The target is the HTH LytTR-type domain-containing protein from Bacillus manliponensis.

Target sequence: MTLFIAEEKLIIYRKSQINVIPVNEIIFIEKSNKDTLIHTRNKNFSVNYTLKDLELKLPSNFIRCHRSFIINMNLIFEMRNLNENCYSIQFNNCKKDALFNKDNIRKISYLQCLKN

Starting nanobody binder, numbered sequentially along its chain: QVQLVESGGGLVQAEGSLRLSCLVSGDISGLYRMGWYRQAPGKQREFVARIYGGGITIYADSVRGRFTISKDNSKKTLYLQMGSLQPEDTAVYYCRLLDNDDYWGQGTQVTVSS

The predicted pose of the binder on its target:
Amino acid sequence: MTLFIAEEKLIIYRKSQINVIPVNEIIFIEKSNKDTLIHTRNKNFSVNYTLKDLELKLPSNFIRCHRSFIINMNLIFEMRNLNENCYSIQFNNCKKDALFNKDNIRKISYLQCLKN
Amino acid sequence: QVQLVESGGGLVQAEGSLRLSCLVSGDISGLYRMGWYRQAPGKQREFVARIYGGGITIYADSVRGRFTISKDNSKKTLYLQMGSLQPEDTAVYYCRLLDNDDYWGQGTQVTVSS
């Protein structure tokens, strides 16, 4: 499996198929046991890459917000308080949430006033 | 059609323990995003605990260290082990499953007496 980004598309080259995923359709990415799941509105893609590997390849609007999650900050709909350390992130057009460690709030560019 | 049925509620003395169960029936893809919520009389429903894919769990501050969420995929059952119960834990406890849709159980009453 070879994974790379070209022309705003995430390309997953597999033996029998190629997945072409527009980067702006990626909602969030989560670690699930030994695999990594890339979530879009309609479909999930399982890859053998770590969140660290994907963080290095993805554009800057993808934020490593938790040890188990990368989110597309352009698709955040709501940040709902769960406890002292964590938000639940709700996304446009997605019923699934992601976890956000509050220490990472400064990584969300349009929320910088909350740190100032 | 998916249904969630909570059980294991009841009356318990302060410092006691209960285990809640949530049996899932119907066609689902898996028990990957499930949680427990509670609603005390006159209050809004609040988050208690949630479990994610890969086994990540998260708890409200008020229950961390006292409650443990777990699941048994073979029995299609979510659990909440509640220890060191206090009167403030008195509420109706709801199970939630987020699969293709958002499903809620009808709730089970937990009453903690002093």
């Amino acid at each position: 499996m070879t994974l790379f980004i070209a022309e705003e598309k995430l390309i997953i080259y597999r033996k029998s198929q190629i997945n072409v995923i527009p980067v702006n359709e990626i909602i969030f990415i989560e670690k699930s046991n030994k695999d990594t799941l890339i979530h879009t509105r309609n479909k999930n893609f399982s890859v053998n890459y770590t969140l660290k590997d994907l963080e290095l390849k993805l554009p800057s609007n993808f934020i490593r917000c938790h040890r188990s999650f990368i989110i597309n900050m352009n698709l955040i709909f709501e940040m709902r308080n769960l406890n002292e350390n964590c938000y639940s992130i709700q996304f446009n057009n997605c019923k699934k949430d992601a976890l956000f460690n509050k220490d990472n709030i400064r990584k969300i560019s349009y929320l910088q006033c909350l740190k100032n | 059609q998916v249904q969630l049925v909570e059980s294991g509620g009841g009356l318990v003395q302060a410092e006691g323990s209960l285990r809640l169960s949530c049996l899932v029936s119907g066609d689902i893809s898996g028990l990957y995003r499930m949680g427990w919520y509670r609603q005390a009389p006159g209050k809004q429903r609040e988050f208690v605990a949630r479990i994610y894919g890969g086994g990540i769990t998260i708890y409200a501050d008020s229950v961390r260290g006292r409650f443990t969420i777990s699941k048994d995929n073979s029995k299609k059952t979510l659990y909440l082990q509640m220890g060191s119960l206090q009167p403030e834990d008195t509420a109706v406890y709801y199970c939630r499953l987020l699969d293709n849709d958002d499903y809620w159980g009808q709730g089970t009453q937990v009453t903690v007496s002093s």

The structures here are modeled, not measured, so read every effect on binding as a prediction.

Q: Can you tell me, please, whether binding gets worse or better when the binder carries G54S and I58F?

A: Worse, the prediction says. Both mutations lie in CDR2. F58 keeps isoleucine's packing against target L82 and L99 but loses C86, while S54, like the glycine, only grazes the target. The binder shifts, perhaps to fit the larger ring, and its R50 loses a salt bridge to target D97. The starting design remains the current lead.

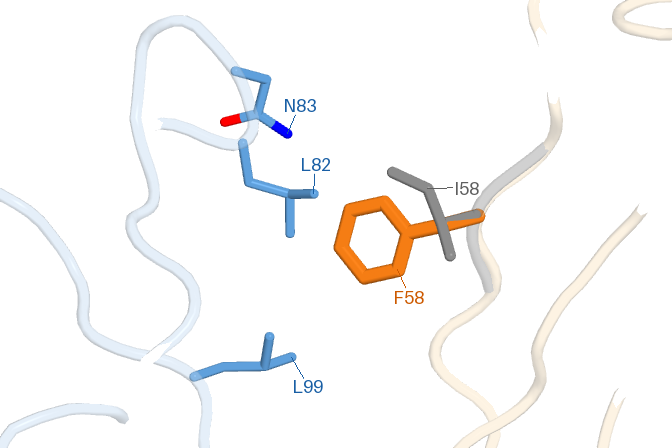
I58F near target L82, N83 and L99, with the old binder laid onto the new pose (old side chain gray, new orange, target residues blue). These views use one predicted model apiece and draw its polar contacts as dashes; the description keeps to bonds found in a majority of the models.

Q: What happens to binding if we go with R50Q and D101T?

A: Nothing really; predicted binding is roughly unchanged. In CDR2, R50 trades its salt bridge with target D97 and hydrogen bond to S88 for glutamine's hydrogen bond to D97. In CDR3, T101 gives up aspartate's salt bridge to target K95. Neither charge pair seems essential, but the variant is not kept.

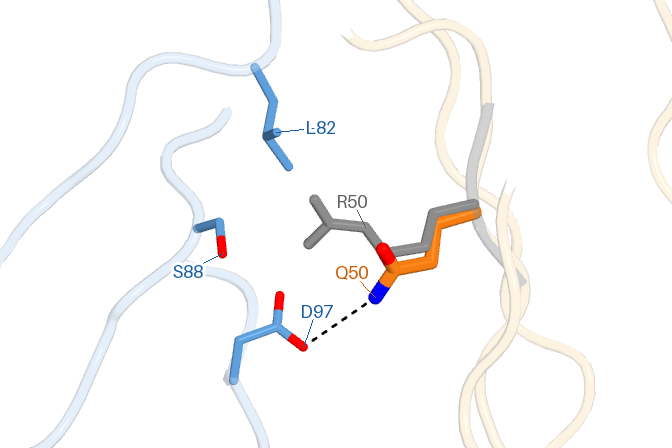
R50Q beside target L82, S88 and D97.

Q: Tell me plainly whether Y52N with G54L helps or harms binding.

A: It is predicted to harm it badly. In the current lead, Y52 of CDR2 rests against target F69, D97 and L99 and hydrogen-bonds to D97. The variant cannot be placed reliably, so its contacts are unknown. Losing the ring or crowding position 54 could be responsible.

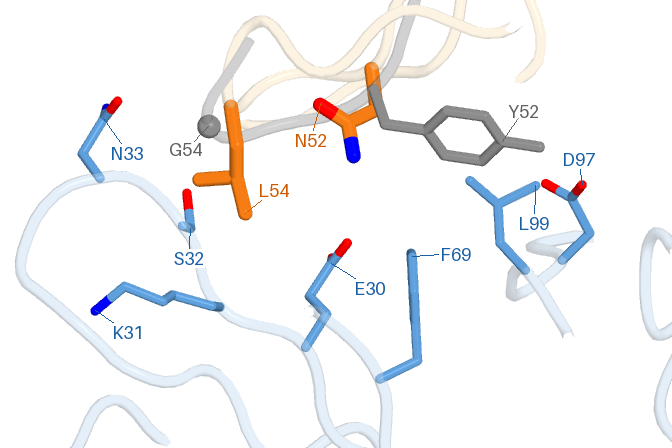
Y52N and G54L laid onto the earlier pose, near target K31, S32, F69, D97 and L99.

Q: Is the variant with G54W and I58T predicted to strengthen or weaken binding?

A: Predicted to weaken it greatly. Where glycine hardly made contact, W54 presses against target K31, S32 and S68 and hydrogen-bonds to S68. T58 bonds to target N83 but abandons the hydrophobic patch of L82, C86 and L99. More contact at one spot evidently does not guarantee a better interface.

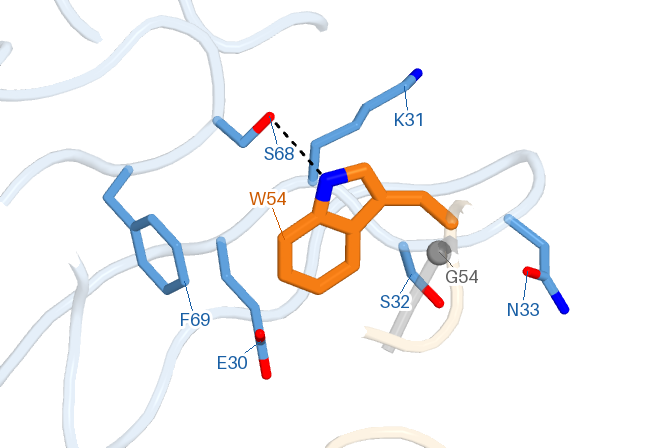
G54W among target K31, S32, S68 and their neighbors.

Q: I'd be much obliged if you could tell me whether Y52H with G54S improves affinity.

A: No, predicted affinity drops sharply. H52 still lies against target F69 and L99, but the smaller ring loses tyrosine's packing and hydrogen bond with D97. S54 only brushes the surface. New contacts elsewhere, including a backbone hydrogen bond between binder G53 and target N33, apparently fail to compensate.

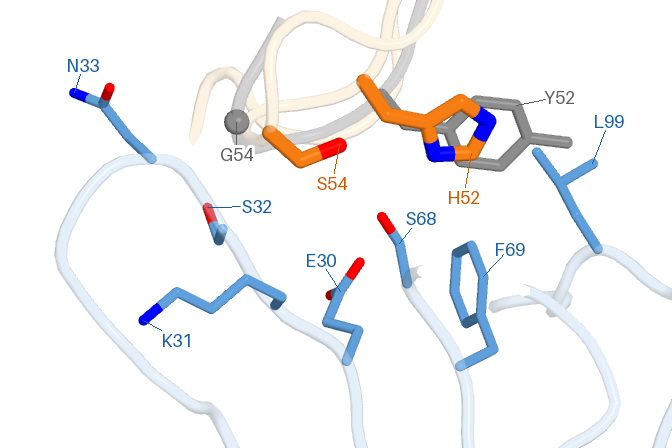
Y52H and G54S with target K31, S32, N33, S68, F69 and L99.

Q: Can you tell me, please, whether binding gets worse or better with G53T and I56L?

A: Neither, going by the prediction. Within CDR2, L56 settles against target H66 and L99, where isoleucine made only glancing contact. T53 stays as loosely engaged as the glycine it replaces. The added packing brings no clear net gain, so both mutations are left behind.

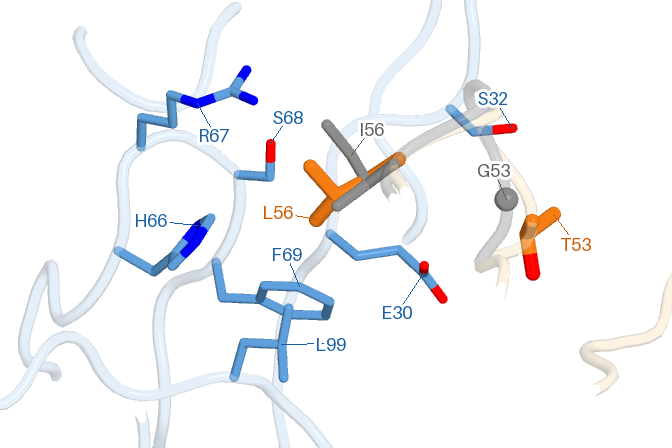
I56L and G53T near target E30, S32, H66 and L99.

Q: What happens to binding if we go with R33T and I58V?

A: Very little; modeled binding stays about level. R33 in CDR1 lies against target F28 and K96, forms salt bridges with E30 and D97, and bonds to the D97 backbone. T33 keeps none of this, and V58 holds target L82 and L99 but loses C86. Binder L31 now meets target L37, and the binder's G54 backbone bonds to target E30, which may offset the losses. The current lead stays.

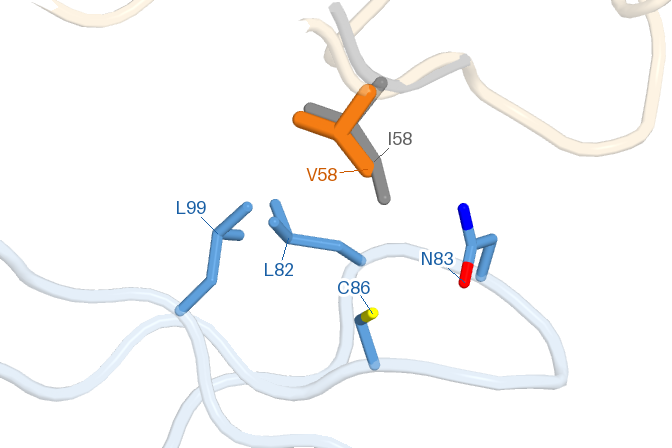
I58V beside target L82, N83, C86 and L99.

Q: Tell me plainly whether G54L with I58G helps or harms binding.

A: It harms predicted binding. Without a side chain, position 58 lets go of the hydrophobic patch and merely skims target L82, while L54 scarcely reaches target S68. The binder moves, and its F47, Y52 and Y59 lose contacts with target L82, F69 and N83, respectively. I58 may help hold this face in position.

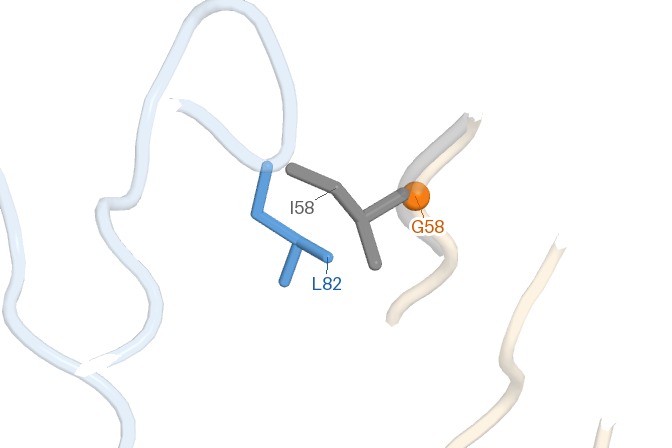
I58G beside target L82, with the old binder laid onto the new pose.

Q: Is the variant with G54T and Y59W predicted to strengthen or weaken binding?

A: Predicted to weaken it by a wide margin. T54 turns glycine's light touch into packing against target K31 and S32, and W59 in CDR2 preserves the backbone hydrogen bond to target N83. These contacts do not explain the drop, though every variant replacing G54 so far has fared poorly.

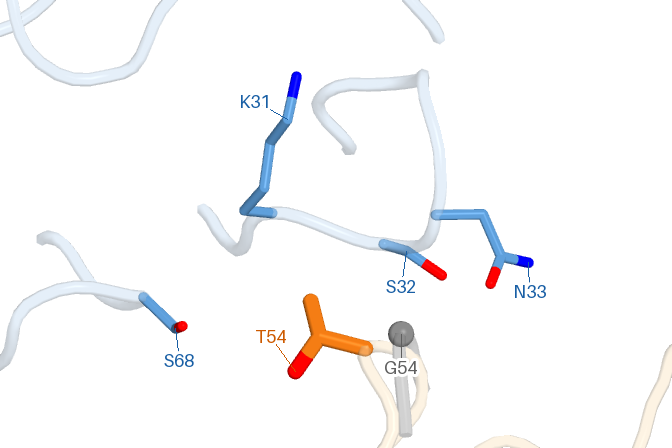
G54T with target K31, S32, N33 and S68.

Q: I'd be much obliged if you could tell me whether Y52K with G54S improves affinity.

A: No, computed affinity falls steeply, and no dependable binding arrangement emerges. A flexible, charged lysine is plausibly a poor substitute for a flat ring against target F69 and L99, although its effect cannot be separated from that of G54S.

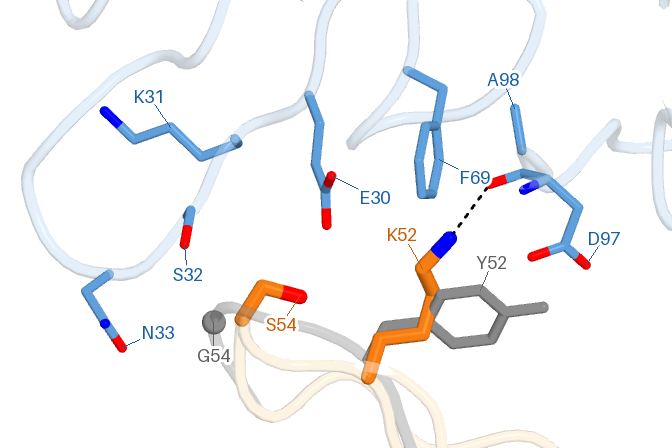
Y52K and G54S near target E30, K31, S32, F69 and D97.

Q: Can you tell me, please, whether binding gets worse or better with R50K and Y52R?

A: Much worse, by prediction. K50 retains the salt bridge to target D97 but not the bond to S88. R52 pairs with target E30 and D97 and still touches F69, yet loses L99. Binder R33 meanwhile loses its own D97 salt bridge and sits near the positive target K96. The binder's basic side chains may be competing for the same acidic partners.

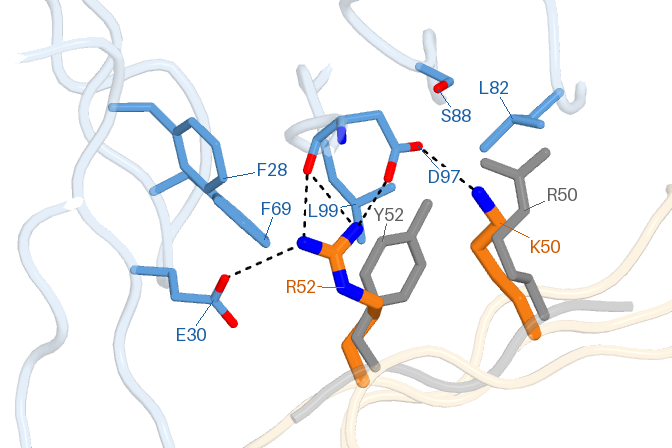
Y52R and R50K among target E30, F69, S88, D97 and L99.

Q: What happens to binding if we go with R33K and I58L?

A: Predicted binding gets far weaker. Lysine keeps the charge that R33 offered target E30 and D97, and leucine is hydrophobic like I58, yet the variant finds no convincing pose. With no new contacts to inspect, the cause is unclear; side-chain shape may matter as much as chemical class.

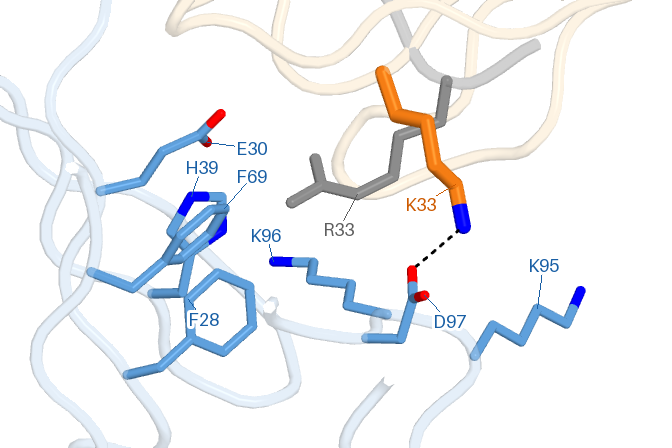
R33K near target F28, E30, K96 and D97.

Q: Tell me plainly whether R33N with G53A helps or harms binding.

A: It helps, according to the prediction. Binder N33 replaces arginine's broad network with a hydrogen bond to target D97. A53 nestles against target E30 and S32, where glycine hardly engaged. The backbones of binder G54 and target K31 now hydrogen-bond, while binder D101 loses its salt bridge to target K95. A shorter residue at 33 and an added methyl at 53 may together seat CDR2 more closely. This variant becomes the current lead.

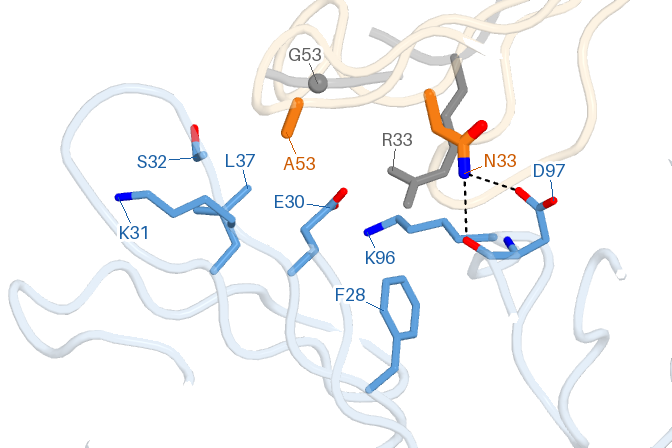
R33N and G53A with target E30, K31, S32, K96 and D97.

Q: Is adding R50G and G54R predicted to strengthen or weaken binding?

A: Predicted to weaken it severely, with no trustworthy pose. Glycine at 50 cannot supply the salt bridge to target D97, and arginine at 54 adds bulk just where the binder's backbone meets target K31. Either could unsettle CDR2, and neither is kept.

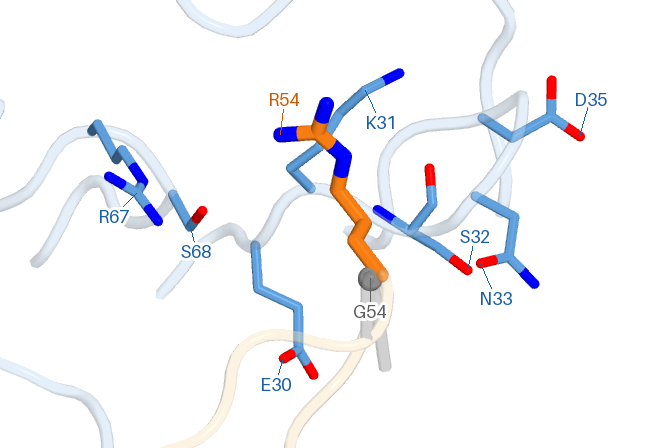
G54R laid onto the earlier pose, near target E30, K31, S32, N33 and S68.

Q: I'd be much obliged if you could tell me whether R50Y with L98Q improves affinity.

A: Yes, predicted affinity improves. In CDR3, L98 leaned only on target K95. Q98 lies along target K95, K96 and D97, hydrogen-bonding to the K95 and D97 backbones and the D97 side chain, a role that suits an amide able to donate and accept. Y50 gives up the D97 salt bridge and makes no lasting contact. Binder Y52 also releases D97, while binder L31 gains target L37, N44 and K96. Q98 looks the likelier contributor, but it is not tested alone. Both mutations join the current lead.

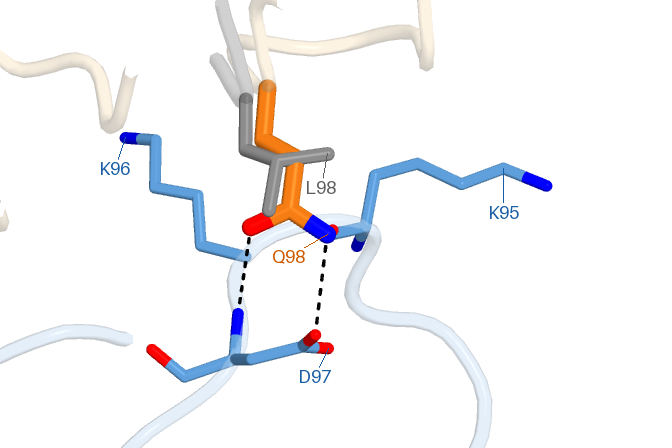
L98Q alongside target K95, K96 and D97.

Q: Can you tell me, please, whether binding gets worse or better with L31F and Y52R?

A: Far worse, as modeled. In CDR1, F31 keeps target L37 but loses leucine's contact with N44 and the backbone bond to K96. R52 retains target F69 and L99, drops A98, and forms salt bridges with E30 and D97. Binder N33 and Q98 each lose a hydrogen bond to D97, and binder G54 its bond to E30, so arginine may again be displacing other partners. The current lead stands.

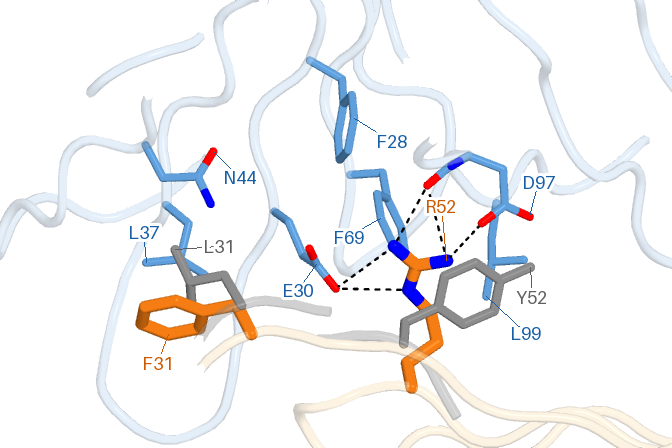
Y52R and L31F among target E30, L37, N44, F69, D97 and L99.

Q: What happens to binding if we go with R96Q and D102P?

A: Binding is expected to weaken. These CDR3 residues only brush target D97 and K95, respectively, and their replacements make no stable contact. Binder Y52 regains target D97, but binder N33 and G54 lose their bonds to target D97 and E30. The effect is probably indirect, perhaps through altered loop shape or charge, and the variant is set aside.

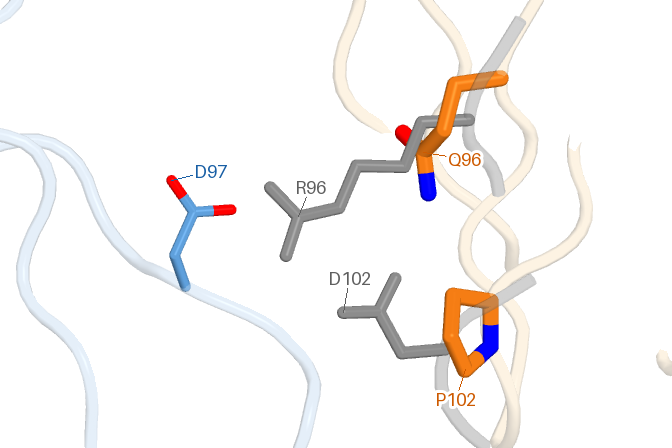
D102P and R96Q near target D97.

The best design overall carries R33N, R50Y, G53A and L98Q. It is predicted to bind far better than the start, with a confidently modeled interface.

Final sequence: QVQLVESGGGLVQAEGSLRLSCLVSGDISGLYNMGWYRQAPGKQREFVAYIYAGGITIYADSVRGRFTISKDNSKKTLYLQMGSLQPEDTAVYYCRLQDNDDYWGQGTQVTVSS

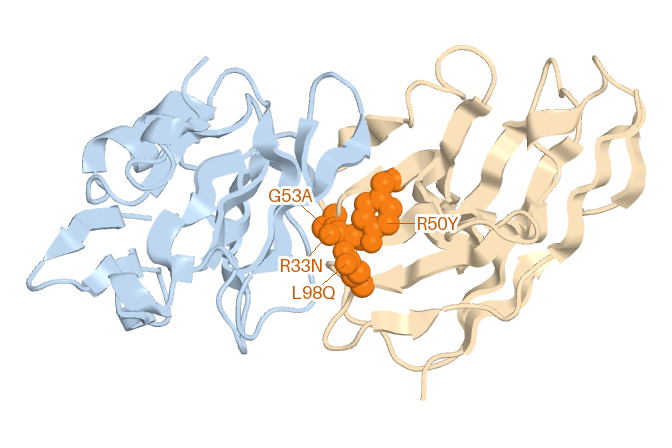
The whole final complex, with the target pale blue, the binder pale orange and side chains that differ from the start as orange spheres.

Against this target, the predictions favor hydrophobic packing combined with neutral hydrogen bonding. Binder position 52 does best as tyrosine, resting on target F69, A98 and L99. Position 58 suits isoleucine against target C86 and L99, with valine tolerated in one pairing. Binder L31 covers target L37 and N44, framework F47 covers target L82, and the binder's Y59 backbone and D61 hold the target's N83 and E84.

Around target K95 to D97, the favored binder residues are amides, N33 and Q98, and the starting salt bridges from positions 33, 50 and 101 appear dispensable. Small residues, A53 and G54, suit the spot where the CDR2 backbone bonds to target E30.

The predictions argue against replacing G54 or Y52, putting a positive charge at 52, stripping the hydrophobic side chain from 58, or combining R96Q with D102P. Because every mutation comes paired with another, these preferences for individual positions remain inferences.